Engineer: The target is a tetratricopeptide repeat protein from Cyanophyceae: MYNDRGLAQFNLQNYEGAIADFSLAIRLNANDARAYYNRGCACQKHGDEHNAIHDFTQSLRLNPVNVAAYVNRGLARYQLGYQQAAIADLQQAAQGYLHQGETAACHKLLKLLQIQRDTTEWQIASIDA

The starting binder is a nanobody: QVQLQESGGGLVQPGGSLRLSCAASGSIADALMVGWYRQAPGKQREPVAISELNGELDYAEPVKGRFTISRDNAQNKVYLQMNSLKPEDTAVYYCWLLNPETRKISWGQGTQVTVSS

Predicted starting complex, target first:
């Protein structure tokens, strides 16, 4: 219910409203890894990288195989200037893509790691509908 | 809103050490993150160190291996141990905390660290 409304708010670029709805989803079910992931995405779009890192970390504690959460946490860490932690997250994501047979995504991520220190060209992974 | 006050700054010789302390007016045990930022004269603020709720510690590259963040939840204090100090570490150092209820950052007032050759 609140996850669906939060997704709609996110797609309308109302990131404050999306964050509020995903927060309600978490209040109703504190073990909802998807709601943490989605709130993290909304926080990133809103420019709140500290809350995004926290939310992706909670999402990964609850669902350790969510490759998109590693990507997005890595991007948030890089944005804040924690380059080594960011690289570690993005390397974990690349391994996750490879394990899942997503070789094109893995290669794209590794190429970005190789040739770019500035992550402005990296897109935040899609919110989990 | 939790109030934060830094202490322990000062003048130190290159290669020396300082320990910064940050006293919080409330509990830090449930803080989503605590950390340190610094701002050198004429430069933008930059990250120094983060202590995340899950126990992970992250450091900015210029300070990695030389600085250690820690916290004492019982005393509601955050620390930054700064070793092998260099002139480029000269800055105002700010403690900060991400509040679990408001999800807003509380900032301290800053403490000056000067490393003079």
């Amino acid at each position: 219910m609140y996850n669906d409304r939060g997704l709609a708010q996110f797609n309308l670029q109302n990131y404050e409203g999306a964050i509020a709805d995903f927060s309600l989803a978490i209040r109703l079910n504190a073990n909802d890894a998807r709601a943490y992931y989605n709130r993290g995405c909304a926080c990133q779009k809103h420019g709140d990288e500290h809350n995004a890192i926290h939310d992706f970390t909670q999402s990964l504690r609850l669902n350790p195989v969510n490759v998109a959460a590693y990507v997005n946490r890595g991007l948030a860490r890089y944005q804040l200037g924690y380059q080594q932690a960011a690289i570690a997250d993005l390397q974990q994501a690349a391994q996750g893509y490879l394990h899942q047979g997503e070789t094109a995504a893995c290669h794209k991520l590794l190429k970005l790691l190789q040739i770019q220190r500035d992550t402005t060209e990296w897109q935040i992974a899609s919110i989990d509908a | 809103q939790v109030q934060l006050q830094e202490s322990g700054g000062g003048l130190v010789q290159p290669g020396g050490s300082l320990r910064l302390s940050c006293a919080a007016s409330g509990s830090i045990a449930d803080a989503l993150m605590v950390g340190w930022y610094r701002q050198a004269p004429g430069k933008q603020r930059e990250p120094v160190a983060i202590s995340e709720l899950n126990g992970e510690l992250d450091y900015a590259e210029p300070v990695k291996g030389r600085f250690t963040i820690s916290r004492d939840n019982a005393q509601n204090k955050v620390y930054l141990q700064m070793n092998s100090l260099k002139p480029e570490d000269t800055a105002v150092y700010y403690c900060w905390l991400l509040n679990p209820e408001t999800r807003k950052i509380s900032w301290g007032q800053g403490t000056q660290v000067t490393v003079s050759s």

How does it sit?

Analyst: Every structure and binding change here is computed by a model, not measured. Numbering is sequential along each chain, with no antibody scheme.

The binder's M33, W96, L98 and I105 gather around target H50, while R103 in CDR3 reaches target N51 and D55. In CDR2, E52, E56 and D58 form salt bridges with target R77, and binder P47 and I50 rest against target Y82. This design is our first parent sequence.

Engineer: What about binder L to V at position 53 and L to W at position 98? L53 grazes target H54, and L98 lies against target H50 and N51.

Analyst: That design is predicted to bind far more weakly. No reliable pose emerges, but tryptophan may be too bulky for the leucine's space.

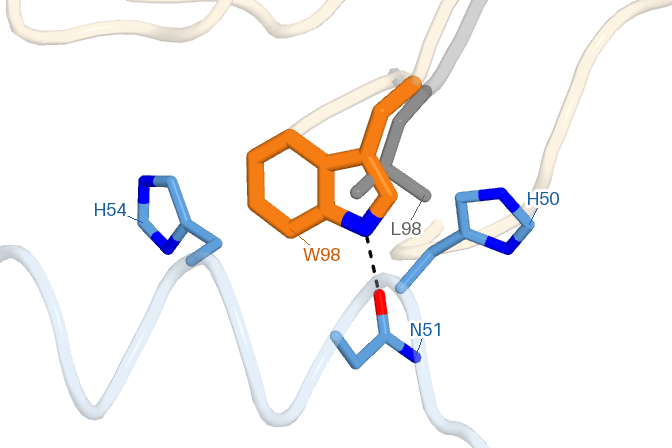
L to W at position 98 beside target H50, N51 and H54, with the old side chain gray, the new one orange and target residues blue. Dashes in these pictures mark polar contacts in a single prediction; only those that persist from model to model count as bonds in the text.

Engineer: And E to M at position 52 with R to K at position 103? The originals form salt bridges with target R77 and D55, respectively.

Analyst: The pair is computed to be strongly unfavorable, and its placement is uncertain. Methionine removes a charge, while lysine keeps one but may not reproduce arginine's hydrogen bonding to target N51.

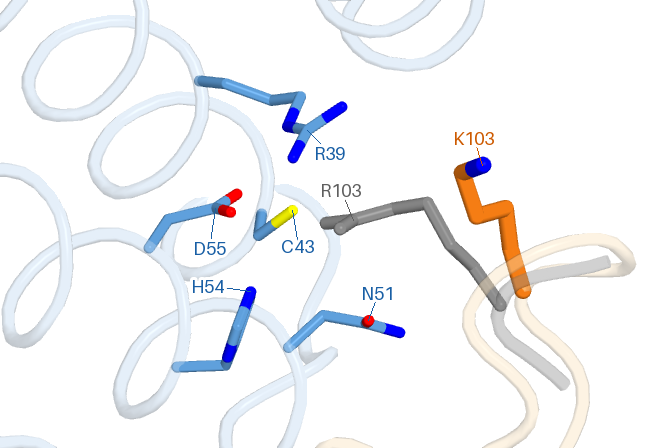
R to K at position 103, overlaid on the parent pose near target R39, N51 and D55.

Engineer: Binder W96 and I105 both touch target H50. What of W to Q at position 96 and I to H at position 105?

Analyst: Predicted binding is much weaker, with no dependable pose. Both replacements are more polar, which probably spoils the nonpolar packing around that histidine.

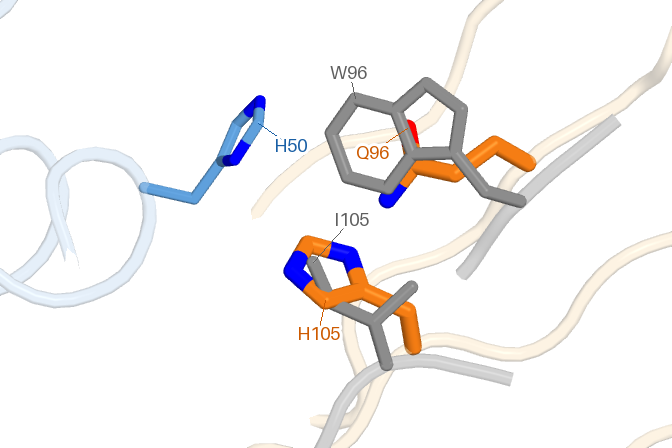
W to Q at position 96 and I to H at position 105, with target H50.

Engineer: Take the leucines by target H54 and H50 again: L to G at position 53 and L to P at position 98.

Analyst: This is computed to be very unfavorable. The contacts are unresolved, though proline could distort the CDR3 backbone and glycine could loosen CDR2.

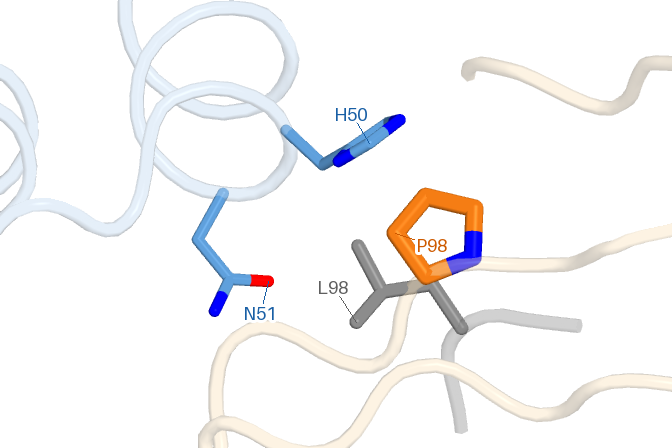
L to P at position 98, beside target H50 and N51.

Engineer: How about L to D at position 98 and R to H at position 103? Both originals meet target N51.

Analyst: The design is predicted to bind far more weakly and has no settled pose. Burying aspartate is likely costly, and the shorter, mostly neutral histidine is a poor partner for target D55.

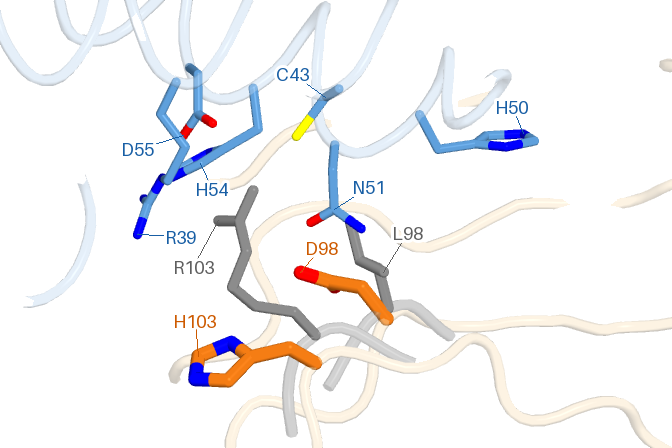
L to D at position 98 and R to H at position 103, overlaid on the parent pose near target H50, N51 and D55.

Engineer: What follows from E to V at position 52 and W to F at position 96, where the parent sequence contacts target R77 and H50?

Analyst: Much weaker predicted binding, without a trustworthy structure. Valine cannot form the salt bridge, and phenylalanine may cover the histidine less fully. Either could be responsible.

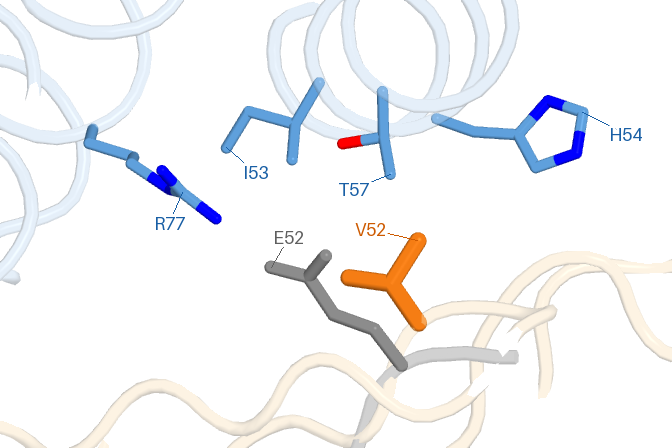
E to V at position 52, among target I53, H54, T57 and R77.

Engineer: Consider L to T at position 57 and Y to G at position 59. Binder L57 has no consistent target contact, and Y59 only brushes target Y82.

Analyst: This design is predicted to bind more tightly and becomes the parent sequence. Binder T57 still lacks a steady partner and G59 only skims target Y82, so these contacts don't explain the gain. CDR2 may settle differently, but neither replacement can be credited alone.

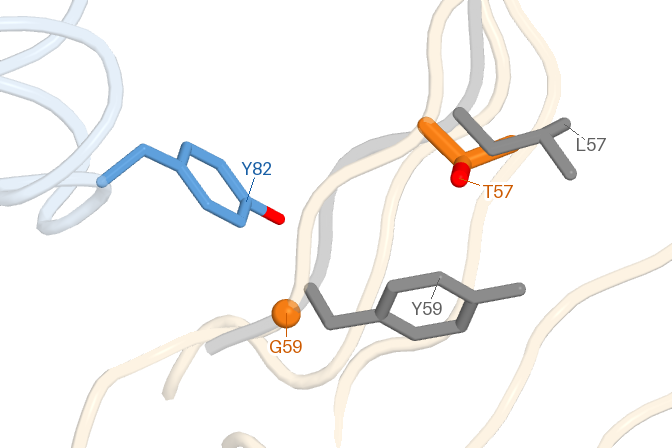
L to T at position 57 and Y to G at position 59, with target Y82.

Engineer: And I to W at position 50 with L to N at position 53? Binder I50 leans on target Y82, while L53 grazes target H54.

Analyst: Together they are computed to be highly unfavorable. No clear pose results, but tryptophan may crowd the target loop carrying Y82.

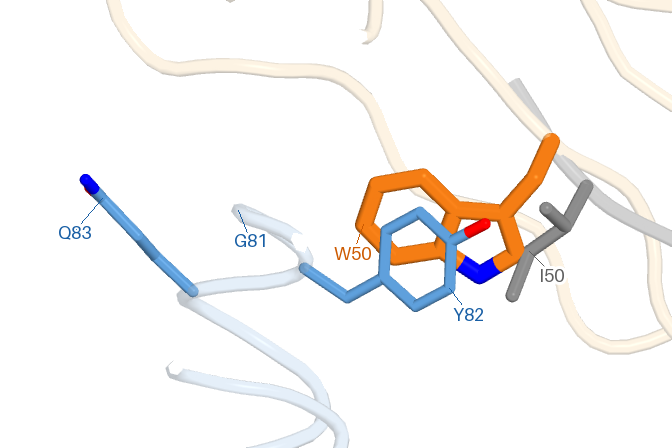
I to W at position 50, near target G81, Y82 and Q83.

Engineer: What about L to I at position 98 and R to M at position 103, whose partners include target H50, N51 and D55?

Analyst: Binding is predicted to be far weaker, with the arrangement uncertain. Methionine cannot pair with the aspartate's charge, which could account for the loss whether or not isoleucine fits.

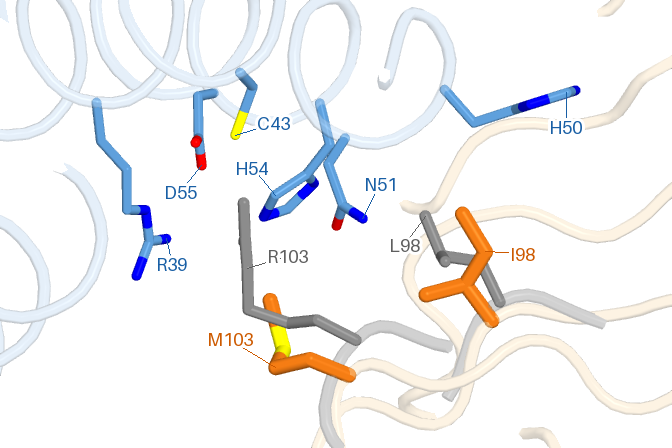
L to I at position 98 and R to M at position 103, overlaid on the parent pose near target H50, N51 and D55.

Engineer: Binder R103 pairs with target D55 but also sits near the positive target R39, and binder I105 touches target H50. What of R to E at position 103 and I to T at position 105?

Analyst: That is computed to be strongly unfavorable and gives no reliable pose. Repulsion from target D55 may outweigh any attraction to R39, and threonine offers less nonpolar surface.

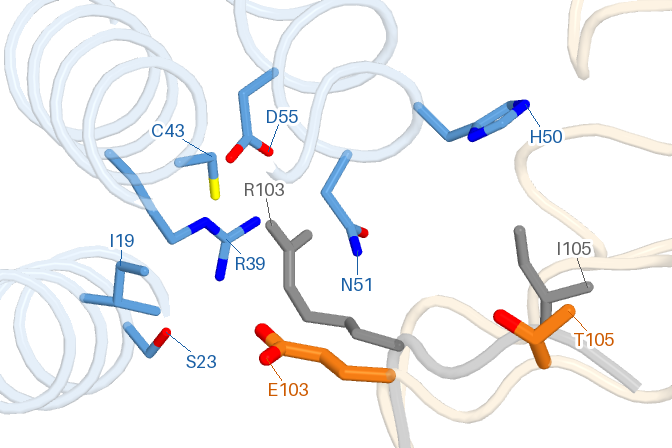
R to E at position 103 and I to T at position 105, overlaid on the parent pose near target R39, H50, N51 and D55.

Engineer: Take M to S at position 33 and G to Y at position 59. Binder M33 rests on target H50 and I53, and G59 skims target Y82.

Analyst: The design is predicted to bind much more weakly. Neither new residue holds a steady target contact, and binder E52 loses its salt bridge with target R77. Serine is probably too short to replace methionine's packing, although the restored tyrosine may contribute.

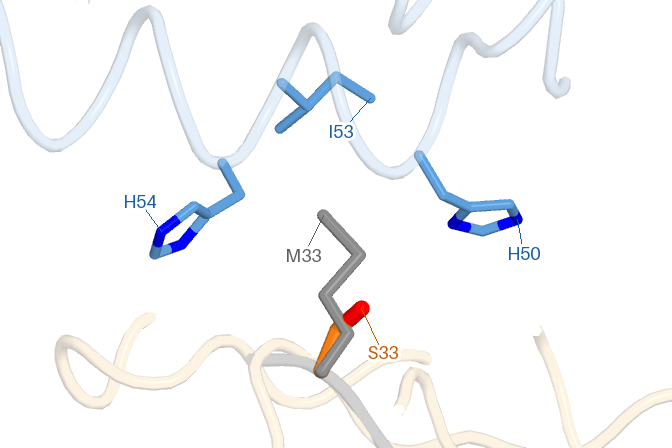
M to S at position 33, beside target H50, I53 and H54.

Engineer: How do L to T at position 98 and I to L at position 105 fare? Both originals lie against target H50.

Analyst: They are computed to be very unfavorable, leaving the contacts undetermined. Threonine is smaller and more polar, and leucine branches differently from isoleucine, so this patch may demand a close fit.

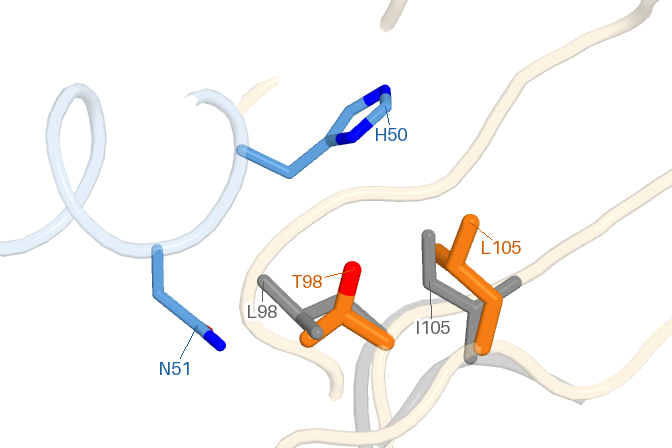
L to T at position 98 and I to L at position 105, with target H50 and N51.

Engineer: And R to M at position 103 with I to K at position 105, at the contacts with target D55 and H50?

Analyst: Far weaker binding is predicted, with no dependable placement. A positive charge at position 105 apparently cannot stand in for the arginine, and it displaces a nonpolar contact.

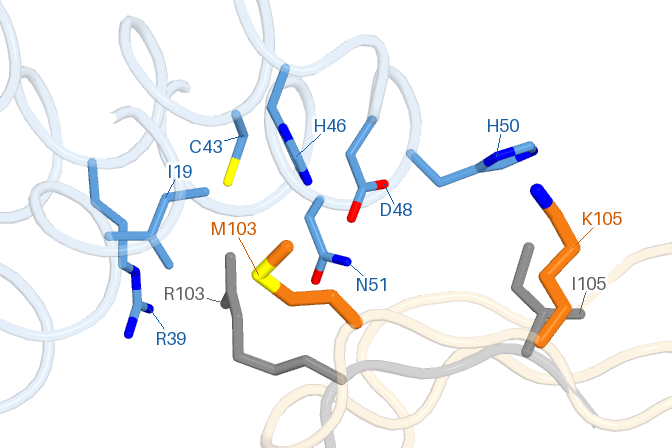
R to M at position 103 and I to K at position 105, overlaid on the parent pose near target R39, D48, H50 and N51.

Engineer: Binder L32 rests on target H54, and R103 hydrogen-bonds to target N51. What about L to Q at position 32 and R to K at position 103?

Analyst: This pair is computed to be highly unfavorable, and its pose is unclear. Both designs with lysine at 103 fare poorly, suggesting that charge alone is insufficient, though each also alters another contact.

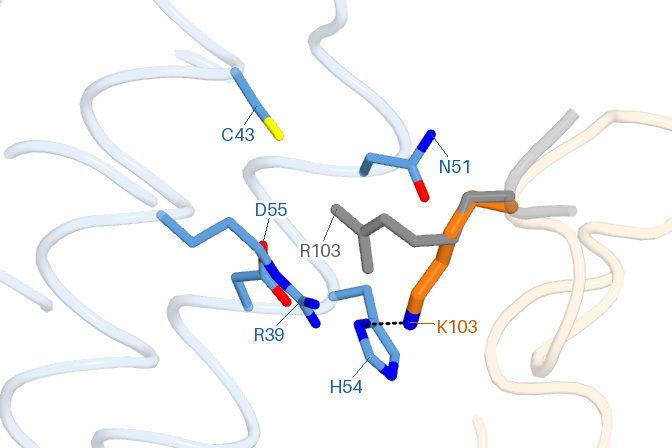
R to K at position 103, near target R39, N51 and D55.

Engineer: What of E to W at position 56 and L to F at position 98? Binder E56 pairs with target R77, and L98 touches target H50 and N51.

Analyst: The design is predicted to bind far more weakly. Without a settled pose, I can only infer that losing the acid, adding bulky rings, or both, disrupts the fit.

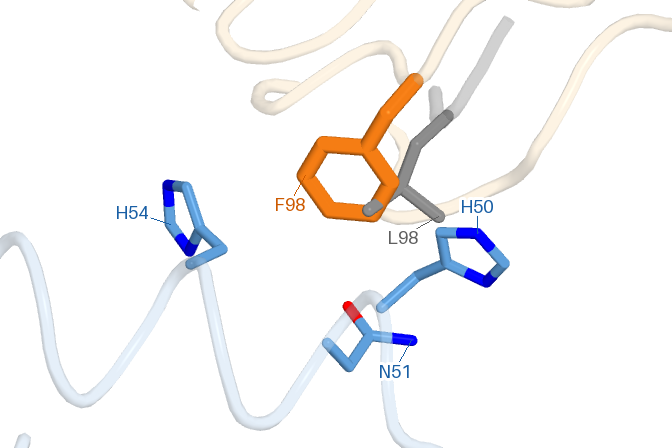
L to F at position 98, beside target H50, N51 and H54.

Engineer: Consider N to G at position 54 and D to N at position 58. In the parent sequence, N54 touches target T57, while D58 now lies against target Y82 and hydrogen-bonds to the backbone of target A85.

Analyst: The pair is computed to be favorable and is carried forward. Binder G54 has no consistent contact, N58 rests on target A85, and binder E52 gains a hydrogen bond to target T57. Glycine may make room for that bond, but the two replacements are not separated.

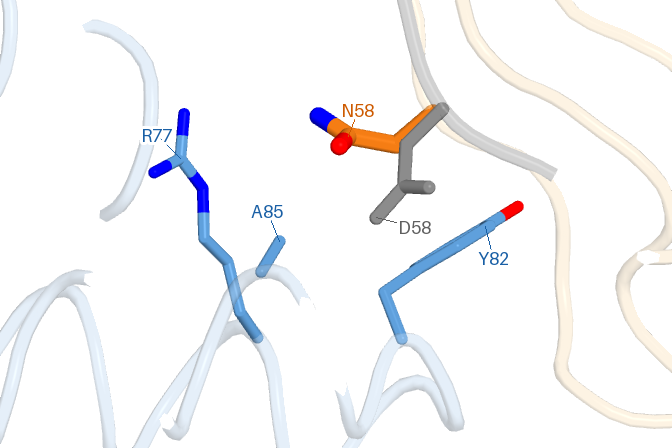
D to N at position 58, near target R77, Y82 and A85.

Engineer: Which design is best overall?

Analyst: The one carrying G54, T57, N58 and G59. It is predicted to bind far more tightly than the start, with moderate confidence in its interface: QVQLQESGGGLVQPGGSLRLSCAASGSIADALMVGWYRQAPGKQREPVAISELGGETNGAEPVKGRFTISRDNAQNKVYLQMNSLKPEDTAVYYCWLLNPETRKISWGQGTQVTVSS

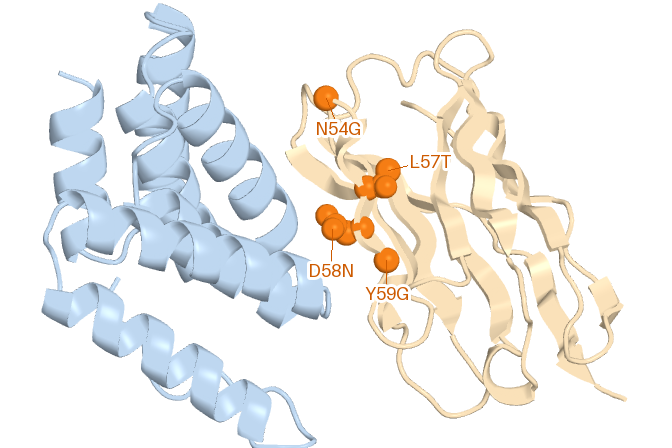
The whole final complex, with the target pale blue, the binder pale orange and side chains that differ from the start as orange spheres.

Engineer: What does this target want from a binder?

Analyst: The predictions favor closely fitting nonpolar side chains around target H50, namely binder M33, W96, L98 and I105, with L32 on target H54 and I50 on target Y82. They favor arginine at binder 103 for target N51 and D55, and glutamates at binder 52 and 56 for target R77.

They disfavor designs that remove those charges or change the size, shape or polarity of the packing residues. The predicted gains come from smaller or neutral CDR2 side chains near the retained glutamates. All replacements come in pairs, so each single-position preference remains an inference.